The surface this minibinder covers on its target, a protein-tyrosine-phosphatase from Deinococcaceae, is made mostly of loops, with a few residues contributed by helices. It mixes aromatic side chains with charged and polar ones.

The target sequence is: MKVLTVCLGNICRSPLAEVLVRKAFQDAGIEATVDSAGTGDWHLGELPDPRARKVAADHGIALTHPARQLSAQDFSDFDHILVMDEQNLRTVKKLQPTTSKARVKMIRDFDPLGKGAVPDPYYGTDEDFQVVWTMLERAANGFAASVAEQQTVQL

The 75-residue binder starts as: GEERRARRRLRKLAKRLRQLEKHMEKTAKAIRKAAAKGSSQLPYWVSDLRSGARAYARVLREFEEEARKSGLLPQ

Predicted starting complex, target first:
């Protein structure tokens, strides 16, 4: 199982989604590779936003992955591409080759409290990053549960 | 001490202002590109830049407040 989380800059939302999806799969006993990327070039090579690193660190998780841009190879390398908002979704689907079998969905499609966007916290405060963390944790756990159910049914 | 902590806070706020400026410049470039193309993404980029401007003003006010408390700006 290979999962890619995607937002605009790859310094706020998708690094948090990456570690939360990885944690959710680990907690569910599902072997997976998880990575993240950005649709834009705003922050290439930067470490995740200090506020994202802080909220992850408060939960015992380090974010060390430098920002990178989504590439054509990602559509071949990953089974699932989870985007943060409708803008990301439109951009990723436009870039996806017709031969790609990667499943592209908004991560909150798996949020038990409702579908929608994960808002971009870049211009916000530490409190906005806490909101994003909570939202992504729900969605990541919901995604992992859906994968676990799918594997059990297909036995 | 307190003076050392105040200088750290000022440097952190100044760094945040620079980061916002760089991000807003990228958004401004996206606006110009979207406007030239008549892109349906234009409203998204305009809204993003407006949020950036509000954040910049907020951080600048925090910087001014801290600087006044530290005696670097008049009351």
């Amino acid at each position: 199982m290979k999962v890619l989380t995607v937002c605009l800059g790859n310094i706020c939302r998708s690094p948090l989604a990456e570690v939360l999806v990885r944690k959710a799969f680990q907690d569910a006993g599902i072997e997976a590779t998880v990575d993240s990327a950005g649709t834009g070039d705003w922050h290439l090579g930067e470490l995740p936003d200090p506020r994202a690193r802080k909220v992850a660190a408060d939960h015992g998780i380090a974010l060390t992955h430098p920002a990178r841009q989504l590439s054509a190879q990602d559509f071949s390398d990953f089974d699932h591409i989870l985007v943060m908002d409708e803008q990301n979704l439109r951009t990723v689907k436009k870039l996806q080759p017709t031969t790609s079998k990667a499943r592209v969905k908004m991560i909150r499609d798996f949020d038990p409290l409702g579908k929608g966007a994960v808002p971009d916290p870049y211009y916000g405060t530490d409190e906005d990053f806490q909101v994003v963390w909570t939202m992504l944790e729900r969605a990541a756990n919901g995604f992992a549960a859906s994968v676990a159910e799918q594997q059990t049914v297909q036995l | 001490g307190e003076e050392r902590r105040a200088r750290r806070r000022l440097r952190k706020l100044a760094k945040r202002l620079r980061q916002l400026e760089k991000h807003m410049e990228k958004t401004a470039k996206a606006i110009r590109k979207a406007a030239a193309k008549g892109s349906s993404q234009l409203p998204y980029w305009v809204s993003d830049l407006r949020s950036g401007a509000r954040a910049y003003a907020r951080v600048l006010r925090e910087f001014e407040e801290e600087a006044r408390k530290s005696g670097l700006l008049p009351q």

All structures and changes in binding described here come from computation, not experiment.

The first variant, D48K in the binder's second helix, ranks about the same as the start. Neither design settles into a reliable pose, so there are no contacts with which to interpret the charge reversal, and the starting sequence stays.

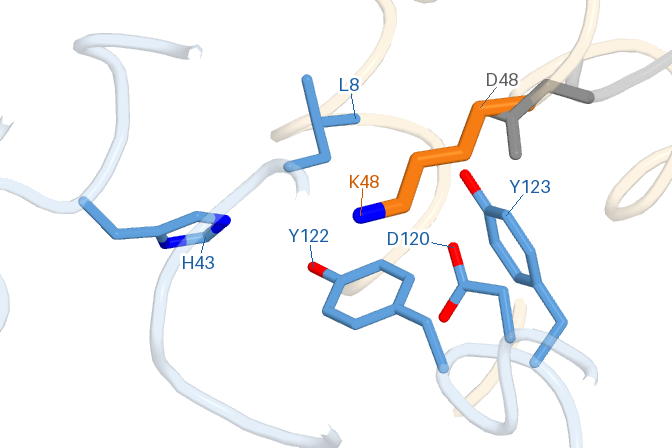
D48K, with the old side chain in gray, the new one in orange, and target residues including Asp120, Tyr122 and Tyr123 in blue. In every panel, a dashed line is a polar contact in that particular model; the discussion ignores those that don't recur across predictions.

G52V, one turn along the same helix, ranks lower than the start and is dropped. Valine adds branched bulk where there was no side chain, but with the binder's placement still uncertain, the cause is unclear.

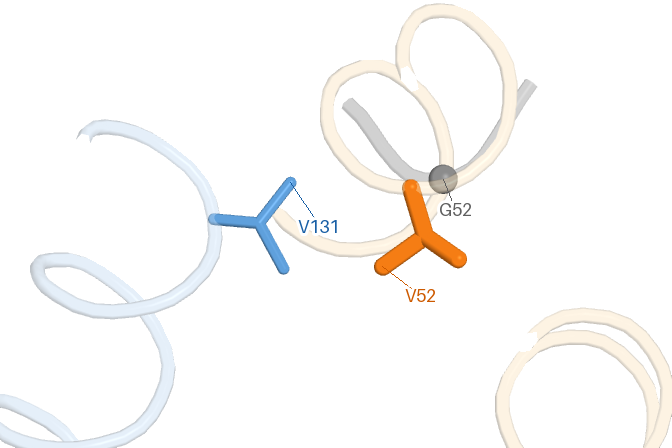
G52V with target Val131, the old binder laid onto the new pose.

H23R+D48K is predicted to bind better and becomes the best design so far. A well-defined pose now appears: binder Lys48 forms a salt bridge with target Asp120, and both it and Arg23, on the first helix, lie against target Tyr122 and Tyr123. Long basic side chains suit aromatic rings, although Arg23 also comes near the like charge of target Arg51. Since D48K alone made no difference, Arg23 seems to tip the balance, perhaps in cooperation with the lysine.

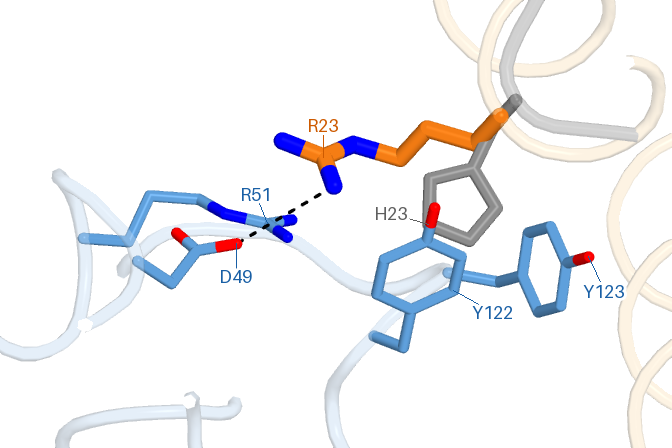
H23R with target Asp49, Arg51, Tyr122 and Tyr123, the old binder laid onto the new pose.

With Y44V, the design ranks higher, and the mutation is kept. Binder Val44 rests against target Leu8 and Gln87, just as the tyrosine did. Elsewhere, binder Arg23 gains contact with target Arg51 and a backbone hydrogen bond to target Tyr122, so the smaller side chain may let the helices seat more closely.

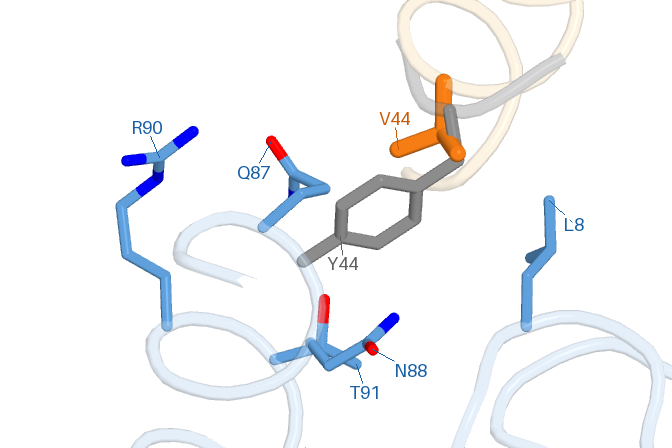
Y44V among target residues including Leu8, Gln87 and Thr91.

K33R leaves the ranking essentially unchanged and is not adopted. Either side chain on the first helix pairs with target Asp41 and touches target Trp42, so arginine offers nothing new.

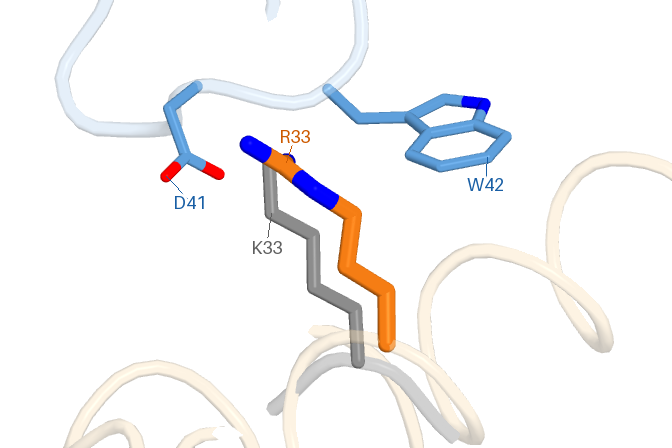
K33R beside target Asp41 and Trp42.

R16H+V44F+K48E ranks far lower and is discarded. The binder no longer has a reliable pose. Its Arg16 had hydrogen-bonded to the backbone of target Tyr123 and Gly124, Phe44 puts a ring back where valine had helped, and Glu48 turns the partner of target Asp120 into a like charge. Any of these could contribute.

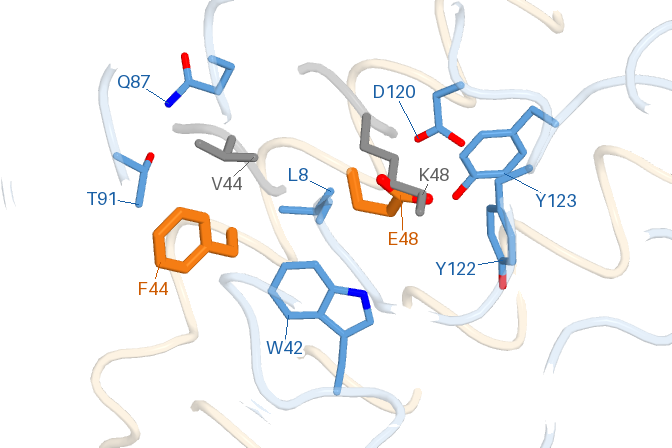
K48E and V44F with target residues including Leu8, Gln87, Asp120 and Tyr122.

R16Y+W45F ranks higher, and both mutations carry forward. Binder Tyr16 keeps the hydrogen bond to the backbone of target Tyr123 and lies over target Gly124 and Thr125. Binder Phe45 still meets target Trp42 but loses the tryptophan's contact with target Leu8. The first helix also trades contacts: its Lys26 gains target His43 and a salt bridge to target Glu46, while backbone hydrogen bonds to target Trp42 and Tyr122 disappear. Neither mutation can be credited alone.

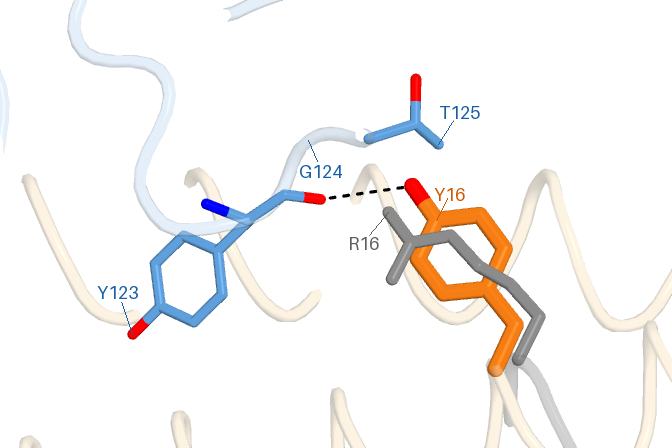
R16Y beside target Tyr123, Gly124 and Thr125.

K48D, restoring the original aspartate, is predicted to bind far worse. Binder Asp48 hydrogen-bonds to target Tyr123, but it loses contact with target Tyr122 and places a negative charge beside target Asp120. Exchanging a salt bridge for repulsion is the likely cost. Lys48 stays, and a substitution that looked neutral at the start clearly matters in this background.

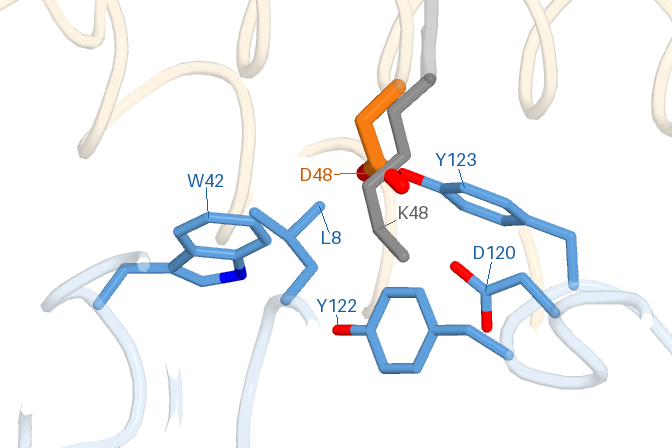
K48D with target residues including Asp120, Tyr122 and Tyr123.

The pair K33Y+S51H ranks lower and is set aside. Binder Lys33 has no persistent contact in the best design so far, and tyrosine there only grazes target Asp41. Binder His51 makes fuller contact with target Tyr123 than serine did. These contacts do not explain the decline.

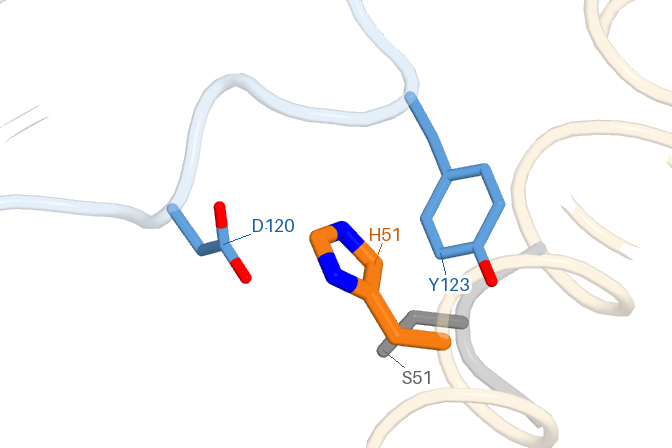
S51H near target Asp120 and Tyr123.

Trimming the lysine with K48A gives a variant that ranks lower, so Lys48 again remains. Alanine touches target Trp42 but gives up the salt bridge to target Asp120 and the contacts with both target tyrosines. The penalty is milder than with aspartate, consistent with losing an attraction without adding a repulsion.

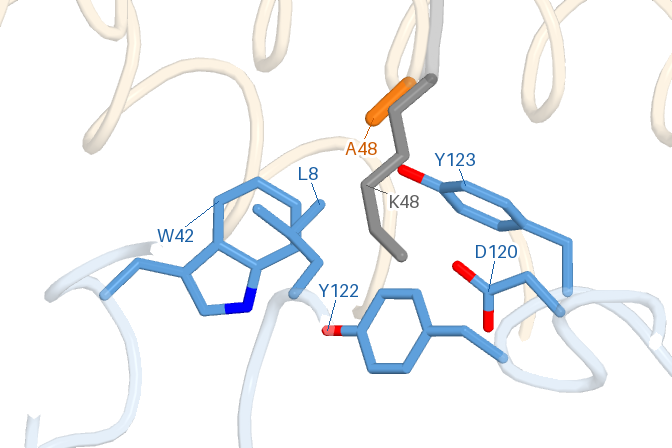
K48A with target Leu8, Trp42, Asp120, Tyr122 and Tyr123.

T27V is predicted to bind better and joins the best design so far. Replacing a hydroxyl with a methyl on the first helix trades a hydrogen bond to target Tyr123 for packing against target Trp42 and Tyr122. Binder Phe45 also reaches target Leu8, and binder Lys48 gains a backbone hydrogen bond to target Tyr123. These aromatic surroundings appear to prefer a nonpolar side chain.

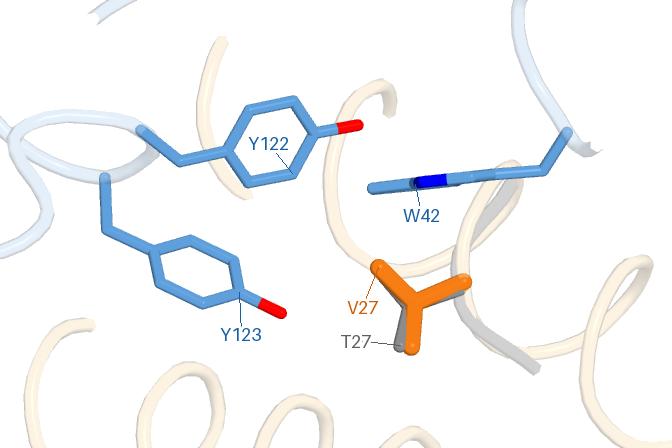
T27V among target Trp42, Tyr122 and Tyr123.

K37E ranks about level with the best design so far and is not kept. Binder Lys37 had a salt bridge with target Asp41, and glutamate puts a like charge there instead. That this costs so little suggests a weak, perhaps solvent-exposed pairing, quite unlike the one at target Asp120.

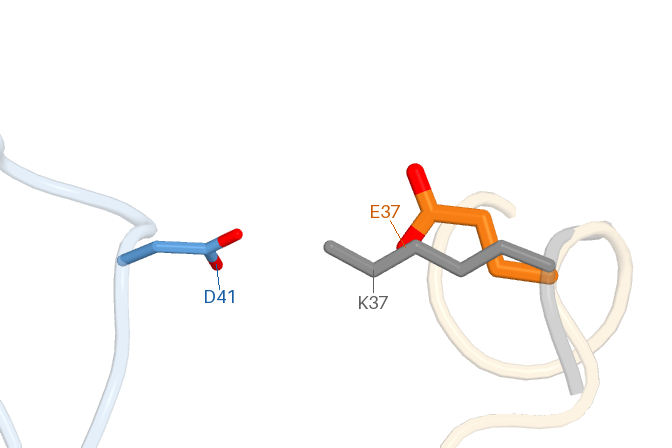
K37E beside target Asp41.

With L20F+A30S, the design ranks far lower, and both mutations are dropped. No dependable pose remains. Binder Leu20 had rested on target Tyr123 and binder Ala30 on target Trp42. Phenylalanine may crowd the first contact, or serine may be too polar for the second, but their effects cannot be separated.

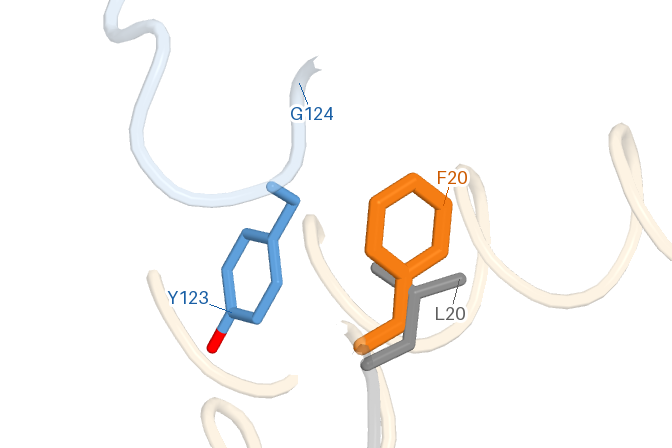
L20F near target Tyr123 and Gly124.

R23Y+K48N+A55G is predicted to bind far worse and is rejected. The pose again becomes uncertain. The variant removes both basic side chains that lay against target Tyr122 and Tyr123, along with the salt bridge to target Asp120. Binder Ala55 only brushed the target, though glycine could loosen its helix. Losing Lys48 probably contributes, given the earlier single mutations.

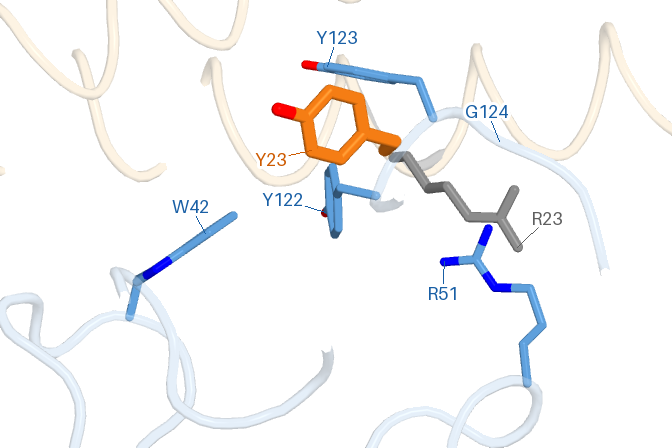
R23Y with target residues including Arg51, Tyr122 and Tyr123, the variant laid onto the earlier design's pose.

Q19E+K26S+Q41L ranks higher, and all three mutations are kept. Binder Ser26 hydrogen-bonds to target Trp42, replacing the lysine's packing and its salt bridge with target Glu46, while binder Val27 loses contact with that tryptophan. Binder position 19 has no lasting contact before or after, and binder Leu41 only skims target Thr39, Gly40 and Thr91. The new hydrogen bond may help, but the contacts do not single out a cause.

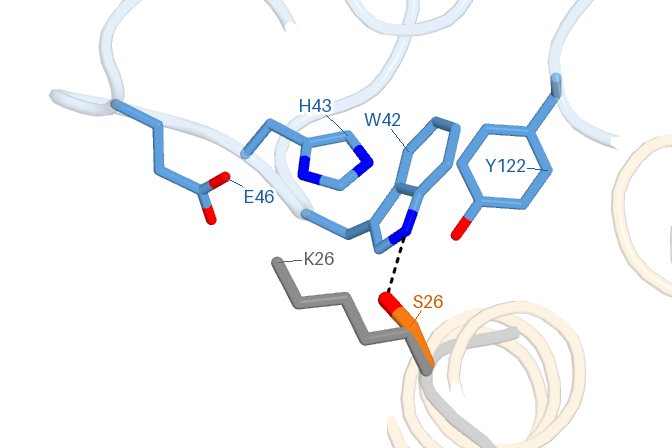
K26S with target Trp42, His43, Glu46 and Tyr122.

For K33T+F45Y, predicted binding is about the same, so neither mutation is adopted. Binder Tyr45 keeps its ring against target Leu8 and Trp42 and adds hydrogen bonds to the side chain and backbone of target Asp41, while binder Leu41 packs more closely on that loop. Binder Thr33, however, loses the salt bridge to the same aspartate. The changes may cancel, or each may matter little.

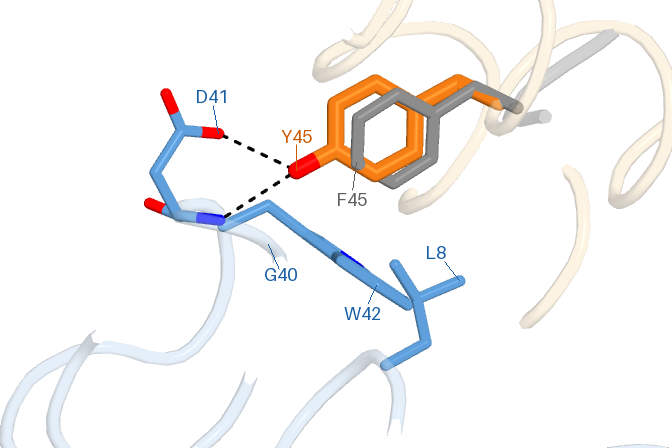
F45Y with target Leu8, Gly40, Asp41 and Trp42.

The best design overall carries R16Y+Q19E+H23R+K26S+T27V+Q41L+Y44V+W45F+D48K. It ranks far higher than the start and has a confidently predicted interface.

Its sequence is: GEERRARRRLRKLAKYLRELEKRMESVAKAIRKAAAKGSSLLPVFVSKLRSGARAYARVLREFEEEARKSGLLPQ

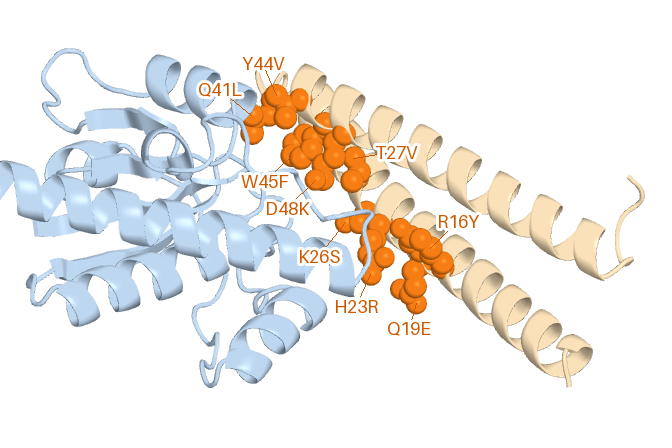
The final complex, with the target in pale blue, the binder in pale orange, and side chains that differ from the start as orange spheres.

The predictions favor a binder whose two helices gather around the target's Trp42, Tyr122 and Tyr123. The clearest preference is for lysine at binder position 48, long enough to lie against the rings and positively charged to pair with target Asp120. Arginine at 23 complements it on the tyrosines despite the nearby target Arg51. Compact nonpolar valines are favored at 27, against target Tyr122, and at 44, against target Leu8 and Gln87.

Around this core, binder Tyr16, Leu20, Met24 and Ser51 meet target Tyr123, while binder Ser26, Ala30 and Phe45 meet target Trp42, although none of these was tested alone. The salt bridges from binder positions 33 and 37 to target Asp41 appear less important. The predictions argue against an acidic or very short side chain at 48, against combining more bulk at 20 with polarity at 30, and against assuming that every extra hydrogen bond improves a design.